# Side-chain swaps in a nanobody against an Amnibacterium N-acetyltransferase

The target is an N-acetyltransferase from Amnibacterium.

Target sequence: MTEISVEHDAEHDRYVALLEGEPIGELVYRDTAEGRVFTHSGIVPEHEHHGYGTQMVRAGLDDTRQAGIRPIGQCPMVRNFLAEHPDYARPLER

Starting nanobody, numbered sequentially along the chain: QVQLVESGGGSVQAGGSLRLSCVASGDTSSIYAMGWFRQAPGKEREGVAALSRLSGYAYYADSVKGRFTVSLDNAKNTVYLQMNSLKPEDTALYYCAAATRLPKGYDDPKDYDYWGQGTQVTVSA

Folding the sequences together gives this model.
Amino acid sequence: MTEISVEHDAEHDRYVALLEGEPIGELVYRDTAEGRVFTHSGIVPEHEHHGYGTQMVRAGLDDTRQAGIRPIGQCPMVRNFLAEHPDYARPLER
Amino acid sequence: QVQLVESGGGSVQAGGSLRLSCVASGDTSSIYAMGWFRQAPGKEREGVAALSRLSGYAYYADSVKGRFTVSLDNAKNTVYLQMNSLKPEDTALYYCAAATRLPKGYDDPKDYDYWGQGTQVTVSA
């Protein structure tokens, strides 16, 4: 499975999905006292339907959990992922 | 192959409101973000607000948060900037810009490929 890479662009509160160095998606958040709220997400249309959105969300949630932050799904992509993987709603112990 | 035409600039007193519009034409299917930049005399061009067409994310400069709202009408390929509670320091030439790649920085002019001619906003005390 040819995979994307996911970079944490902490300066702009987002995770960026890259395919062969080209940005193809973003997962945007806002940090609050209650957790990291994922507010917006998208994959460029020419790269939809290849599982890249799921890979991007998984990577962003993994990073958030490893930092000890509770992920909160506001955008549909993250809400759907968390409904199917409820273990991801909990931060990991550091 | 993208053309951007701004409108809506003008003169207002402090506390007033203006709405800028920017119509995109040409090969607009390749536009991933649209935004507003401004340049006051003697200053560098700065990002004001931008909107991602992919995610719906809206960026705002700290100096305009709570006063300006960017929005997009995809059917008309038009981005708007609603400017409320205007201050004299908002006086500048306002530019519409479009990115044909996902920007690394929504406030970074280098990530935008197409630019409008600019529309003047003047706010008097």

All structures and outcomes described here are computed predictions, and none has been confirmed by experiment.

## Trial 1. S55M/G56Y

S55M/G56Y in the binder's CDR2 is expected to lower affinity sharply. In the starting design, S55 hydrogen-bonds to target E26 and lies against target H40 and S41, while G56 only grazes H40. The variant cannot be placed reliably on the target. Added bulk or loss of the serine hydroxyl could be responsible, and the starting design remains the incumbent.

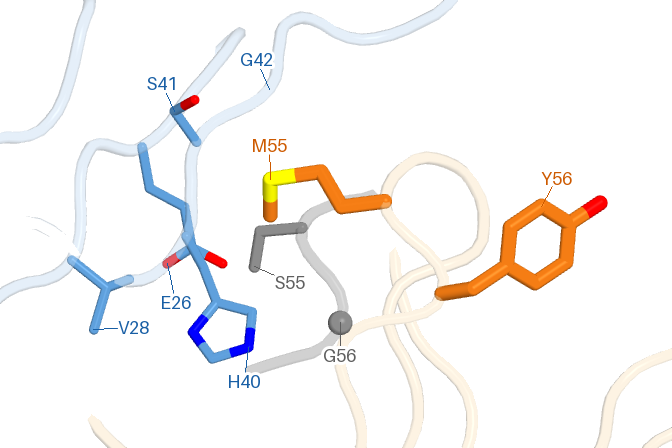
S55M/G56Y near target E26, H40 and S41, with old side chains gray, new ones orange and target residues blue. Each close-up shows one of several predicted models, with close polar atoms joined by dashes; some don't hold up in repeat predictions, and the text doesn't count them.

## Trial 2. S52E

Given S52E, binding is predicted to be greatly diminished. Binder S52, in CDR2, hydrogen-bonds to target E26, and the variant has no dependable binding mode. Glutamate probably fails here because it replaces a small hydrogen-bond donor with a longer side chain carrying the same charge as E26. The swap is dropped.

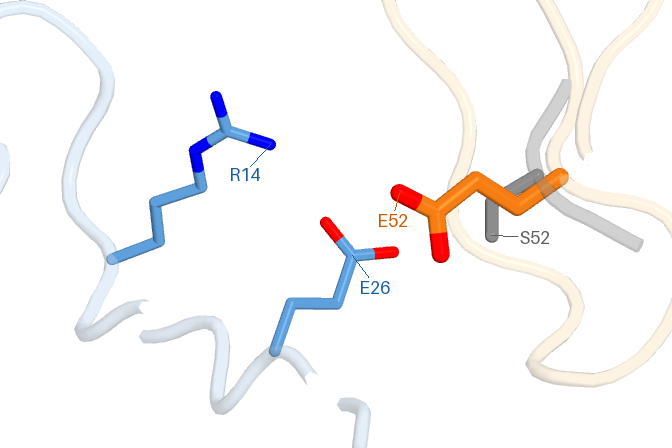
S52E laid onto the earlier design's pose, beside target R14 and E26.

## Trial 3. G56S/D107F

With G56S/D107F, modelled affinity is about level with the incumbent's. Binder S56 skims target H40 as glycine does, and F107 in CDR3 gives up the aspartate's marginal contact with target H12. Elsewhere, binder L54 gains packing against target I43, and binder Y59 a hydrogen bond to target E26. These additions bring no evident net benefit, so the incumbent stays.

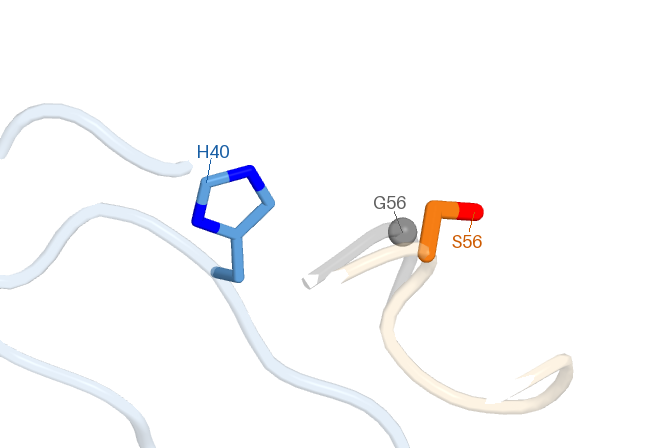
G56S beside target H40.

## Trial 4. L54V/G105D

L54V/G105D is predicted to render the binder much stickier toward the target. In CDR2, L54 rests on target V44, whereas V54 lies along target G42, I43 and V44. In CDR3, G105 brushes target H12 and R14, and D105 keeps only the light touch on H12. The shorter, β-branched valine plausibly fits the end of the target strand more closely, although neither swap is tested alone. Both are carried forward in the new incumbent.

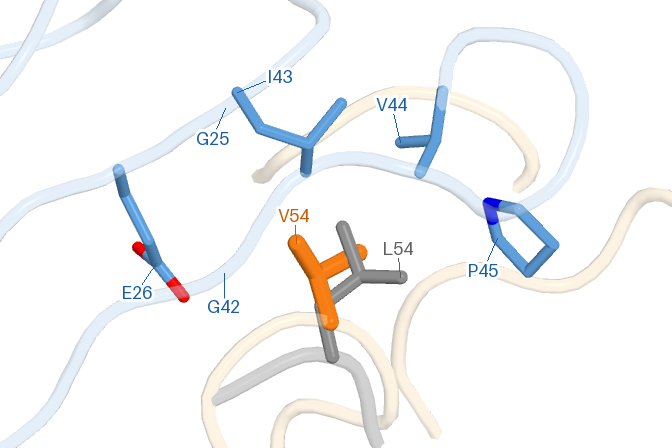
L54V with target G42, I43, V44 and their neighbors.

## Trial 5. S52G/V54P/Y57D

S52G/V54P/Y57D in the binder is expected to reduce affinity severely. In the incumbent, S52 bonds to target E26, V54 covers target G42 to V44, and Y57 leans on target V28 and H40. No trustworthy complex emerges for the variant. Removing a hydroxyl and an aromatic ring while constraining the backbone with proline may disrupt CDR2 as a whole, and the swaps are discarded.

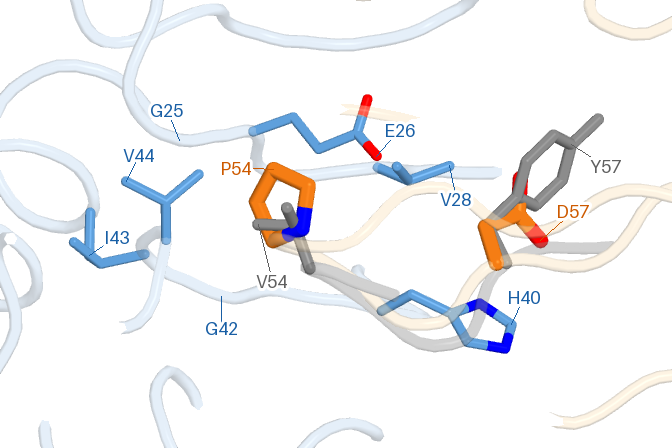
V54P and Y57D with target V28, H40, G42, I43 and V44.

## Trial 6. Y57D/P103M/D105M

Given Y57D/P103M/D105M, much weaker binding is expected. Binder D57 still meets target V28 and H40, M103 keeps the backbone hydrogen bond to target R14, and M105 stays at the fringe of target H12. The contacts therefore do not explain the loss. A carboxylate beside nonpolar V28, or a CDR3 loosened without its proline, may contribute. The incumbent stands.

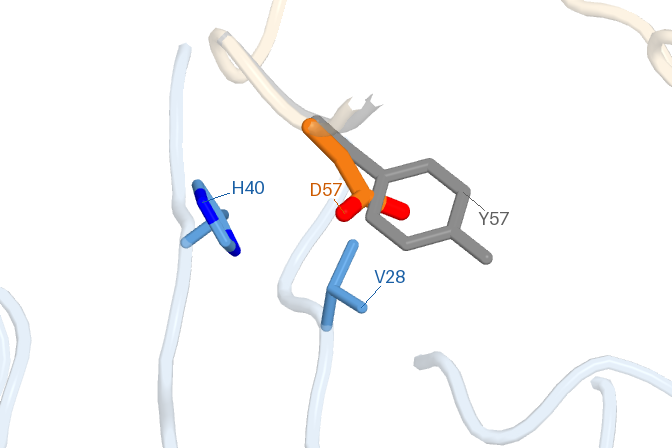
Y57D against target V28 and H40.

## Trial 7. Y32H/V54N

With Y32H/V54N, predicted affinity falls below the incumbent's. In the binder's CDR1, H32 preserves tyrosine's packing on target V44 and its hydrogen bond to target E46. Binder N54 retains target V44 but loses G42 and I43. This suggests that a polar amide suits the patch less well than valine, though the histidine may share the cost. Neither swap is kept.

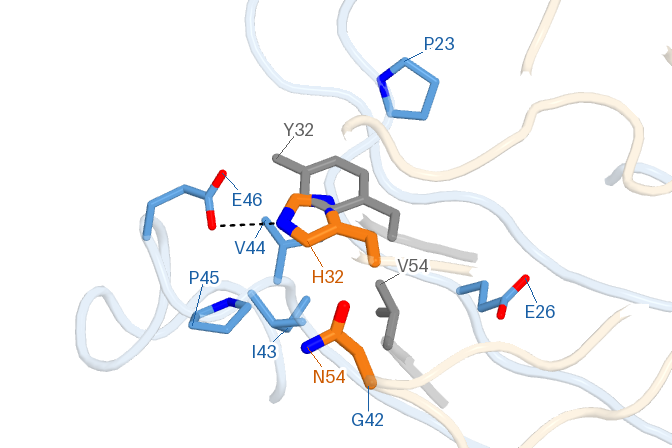
Y32H/V54N with target G42, I43, V44, P45 and E46.

## Trial 8. S52R/Y106Q

S52R/Y106Q is predicted to make the binder far less sticky. Binder S52 and Y106 both hydrogen-bond to target E26 in the incumbent. R52 packs against E26 and forms a salt bridge with it, but also brings its positive charge close to target R14, while Q106 makes no lasting contact. Repulsion and the missing tyrosine bond may together outweigh the salt bridge, and the pair is rejected.

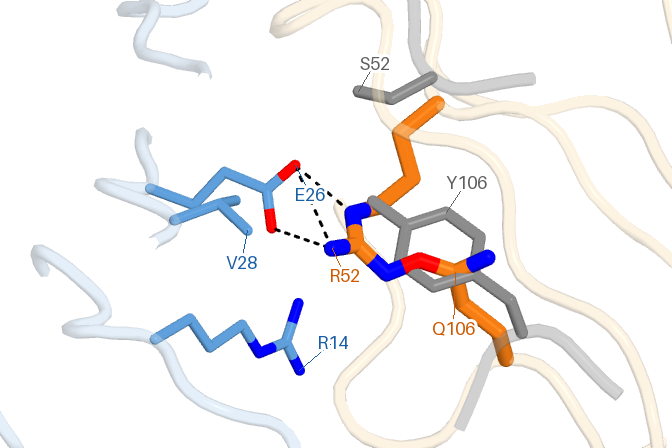
S52R/Y106Q near target R14, E26 and V28.

## Trial 9. S55T

S55T in the binder is expected to lower affinity for the target. Threonine keeps the hydrogen bond to target E26 and the packing on E26 and S41, but trades target H40 for G42. Its extra methyl group may shift the residue within a closely fitted site. The incumbent retains serine.

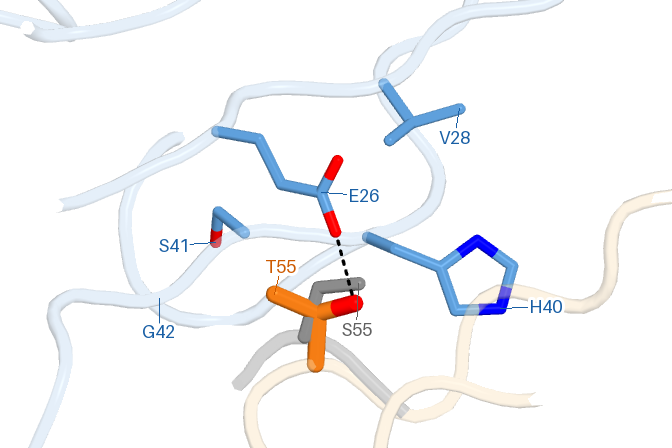
S55T among target E26, H40, S41 and G42.

## Trial 10. P103D

Given P103D, modelled binding is diminished. The backbone of binder P103 hydrogen-bonds to target R14, whereas D103 makes only glancing contact with target R14 and P23, forming no salt bridge despite its charge. Because methionine keeps the backbone bond in trial 6, proline is not essential for it, and aspartate itself may unsettle the loop. P103 stays.

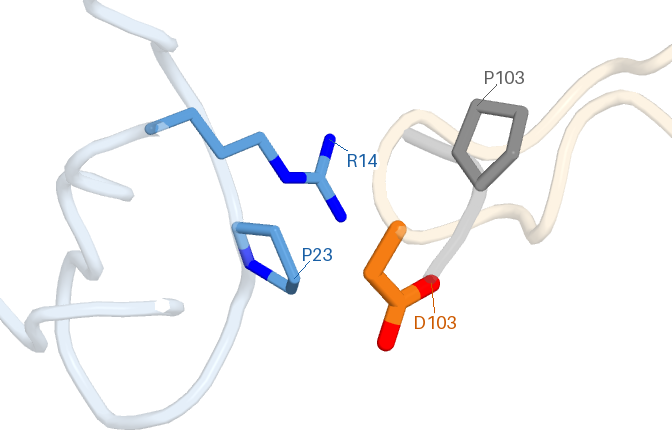
P103D beside target R14 and P23.

## Trial 11. S55Y/D105Y

With S55Y/D105Y, computed affinity drops far below the incumbent's. Binder S55 sits against target E26, H40 and S41, while D105 scarcely reaches target H12. The variant's placement is too uncertain to describe new contacts. Crowding by a large ring at position 55 is a reasonable guess that echoes trial 1, and both swaps are dropped.

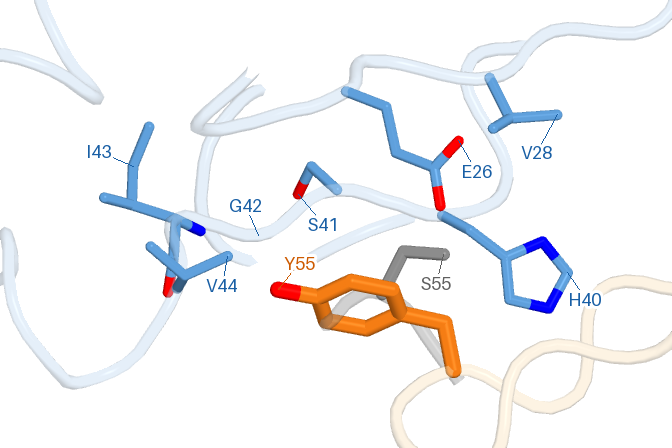
S55Y with target E26, H40, S41 and nearby residues.

## Trial 12. G56D/R101H/D105T

G56D/R101H/D105T is expected to leave the binder less sticky. Binder D56 remains at the edge of target H40, H101 brushes target E22 where arginine has no stable partner, and T105 turns a light touch on target H12 into packing. These contacts offer no clear reason for the decline. The incumbent is unchanged.

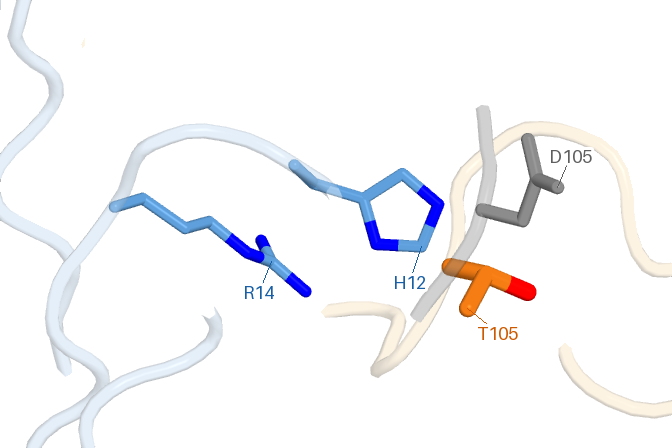
D105T near target H12 and R14.

## Trial 13. T100R

T100R in the binder's CDR3 is expected to leave affinity essentially intact. Neither threonine nor arginine engages the target consistently. The neighboring binder residue R101 gains a salt bridge to target E22, but an ion pair can be worth little once the cost of displacing water is paid, which may be the case here. The swap is not adopted.

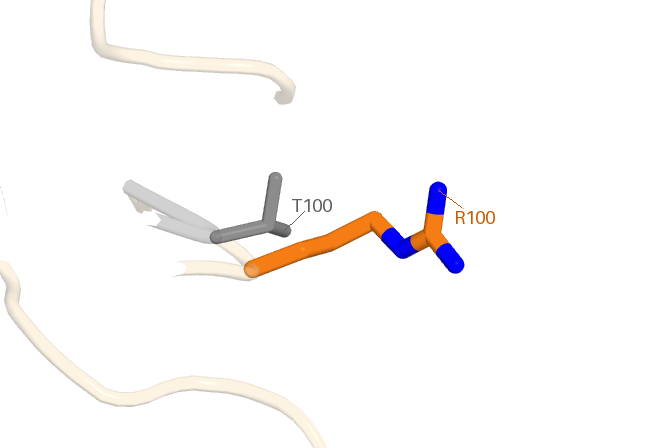
T100R, with no target residue close enough to be drawn.

## Trial 14. S52F/L102Y

Given S52F/L102Y, binding is predicted to weaken greatly. Binder F52 loses serine's hydrogen bond to target E26 and hardly reaches that residue. Binder L102 spans target P23, I24, G25 and E26, whereas Y102 gains a hydrogen bond to E26 but leaves I24 and G25.

Binder Y106 now rests on target H12 and R14, yet binder S55 parts from target H40 and binder P103 loses its backbone bond to R14. The new rings appear to displace their neighbors in both loops, and neither is retained.

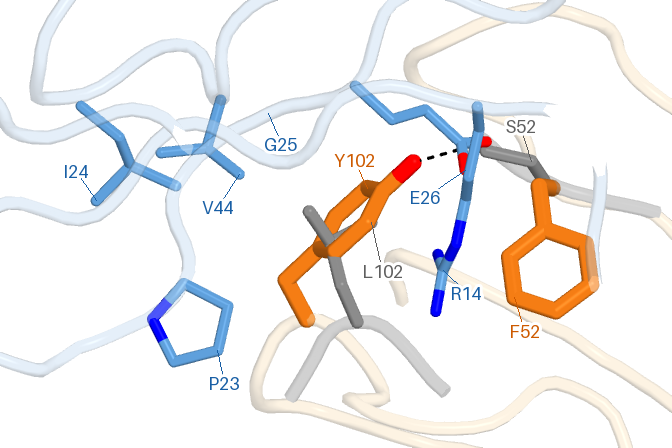
S52F/L102Y with target R14, P23, I24, G25 and E26.

## Trial 15. S52K/K104D

With S52K/K104D, predicted affinity is far lower than the incumbent's. Before the swaps, binder S52 bonds to target E26 and the backbone of binder K104 bonds to target H12 and R14. Both new charges look complementary to those partners, yet no convincing complex results. Lysine may be too long for position 52, though a cost from D104 cannot be excluded. The incumbent holds.

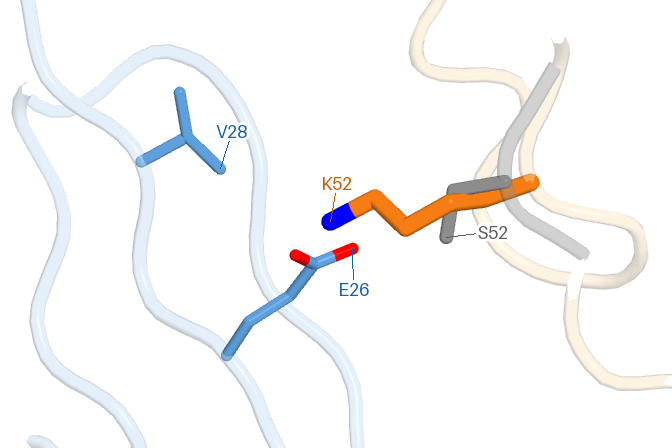
S52K laid onto the earlier design's pose, near target E26 and V28.

## Trial 16. Y32L/V54F/S55G

Y32L/V54F/S55G in the binder is expected to cut affinity steeply. The swaps remove the hydroxyls through which Y32 bonds to target E46 and S55 to target E26, and put a large ring where V54 fits target G42 to V44. Any of these could matter, as the variant's bound arrangement is unresolved. All are discarded.

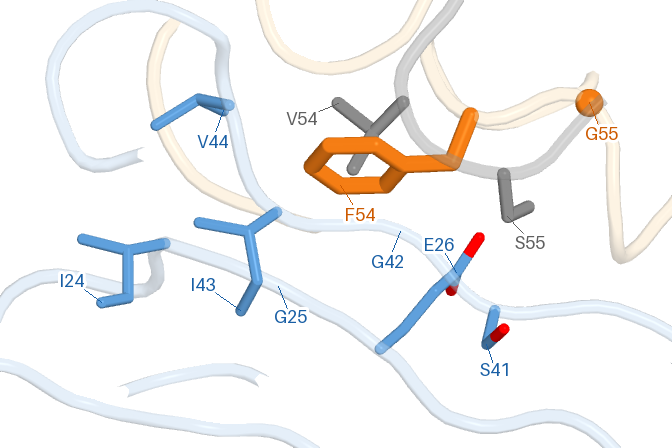
V54F and S55G with target E26, S41, G42, I43 and V44.

## Trial 17. S55Y/L102H/Y106E

Given S55Y/L102H/Y106E, a large loss of binding is predicted. All the original residues meet target E26, with binder S55 and Y106 forming hydrogen bonds and L102 lying along its strand. The variant yields no reliable pose. Extra bulk, a more polar packing residue and a new negative charge probably suit this area poorly, and the incumbent is kept.

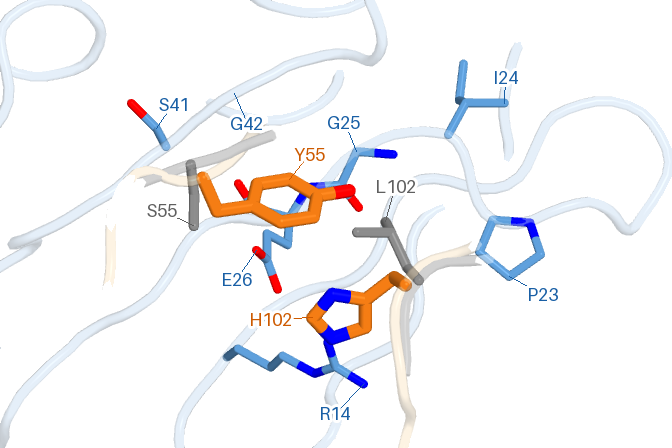
S55Y and L102H laid onto the earlier design's pose, with target P23, G25, E26 and S41.

## Trial 18. S55T/K104L/Y106P

With S55T/K104L/Y106P, predicted affinity rises above the incumbent's. Binder T55 keeps the hydrogen bond to target E26 and the packing on E26 and S41, but loses target H40. Binder L104 retains the backbone bond to target R14, gives up that to H12 and adds nonpolar contact with target P23. Binder P106 lacks tyrosine's bond to E26 and instead settles on target H12 and R14.

The unchanged binder residue Y59 now also lies against H12 and R14 and hydrogen-bonds to E26, apparently taking over the role of Y106. Since S55T alone is unfavorable in trial 9, the gain probably arises from the CDR3 swaps or from the combination. All three enter the new incumbent.

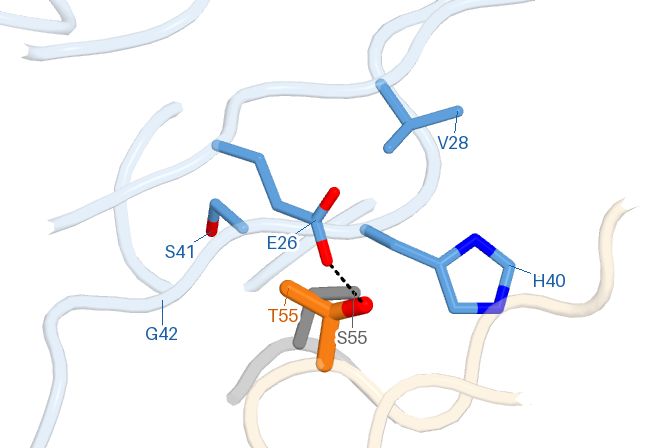
S55T beside target E26, H40, S41 and G42.

## Trial 19. Y32R

Y32R is predicted to render the binder stickier toward the target. In the current incumbent, binder Y32 rests on target V44 and P45, without its earlier hydrogen bond to target E46. R32 keeps P45, releases V44 and forms a salt bridge with E46. A long, positive side chain seems well matched to this acidic loop residue, and the swap is carried forward.

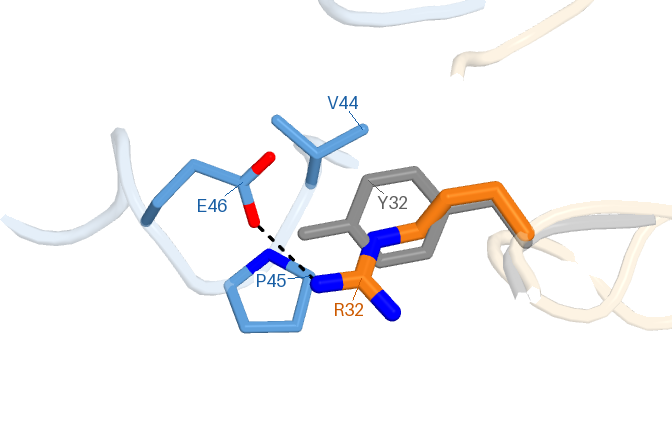
Y32R with target V44, P45 and E46.

## Final design

The best design overall carries Y32R/L54V/S55T/K104L/G105D/Y106P, accumulated in trials 4, 18 and 19. It is predicted to bind far better than the starting nanobody, and its interface is modelled with confidence.

Final sequence: QVQLVESGGGSVQAGGSLRLSCVASGDTSSIRAMGWFRQAPGKEREGVAALSRVTGYAYYADSVKGRFTVSLDNAKNTVYLQMNSLKPEDTALYYCAAATRLPLDPDDPKDYDYWGQGTQVTVSA

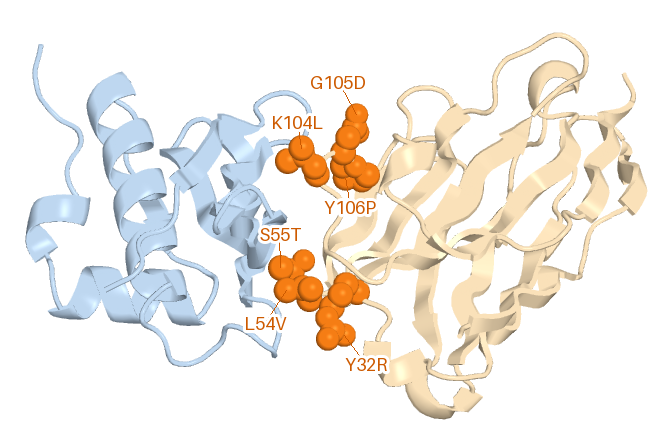
The whole final complex, with the target pale blue, the binder pale orange and side chains that differ from the start as orange spheres.

## What the target wants from a binder

The predictions favor neutral hydroxyl donors around target E26, supplied in the final binder by S52, T55 and Y59. Position 52 appears to need serine: every variant replacing it fares far worse, although only glutamate is tested alone. Position 55 suits serine, or threonine when accompanied by K104L/Y106P, whereas variants with methionine, tyrosine or glycine there all lose a reliable pose.

Around this polar center, the predictions favor closely fitted packing. Binder V54 covers target G42 to V44, binder Y57 lies on target V28 and H40, and binder L102 follows target P23, G25 and E26. In CDR3, the backbones of P103 and L104 hold target R14, while P106 joins Y59 against target H12 and R14. In CDR1, arginine at position 32 is favored opposite target E46. Binder D107 hydrogen-bonds to target H12 but sits near the like charge of target E11, so its net value is uncertain.

The predictions argue against bulky residues at binder positions 52, 54 and 55, aromatic rings at 102, and acidic residues at 52, 57 and 103, with the caution that much of this evidence comes from combined swaps. They also discourage relying on charge matching alone, particularly at target E26, where an incoming positive side chain can run into target R14.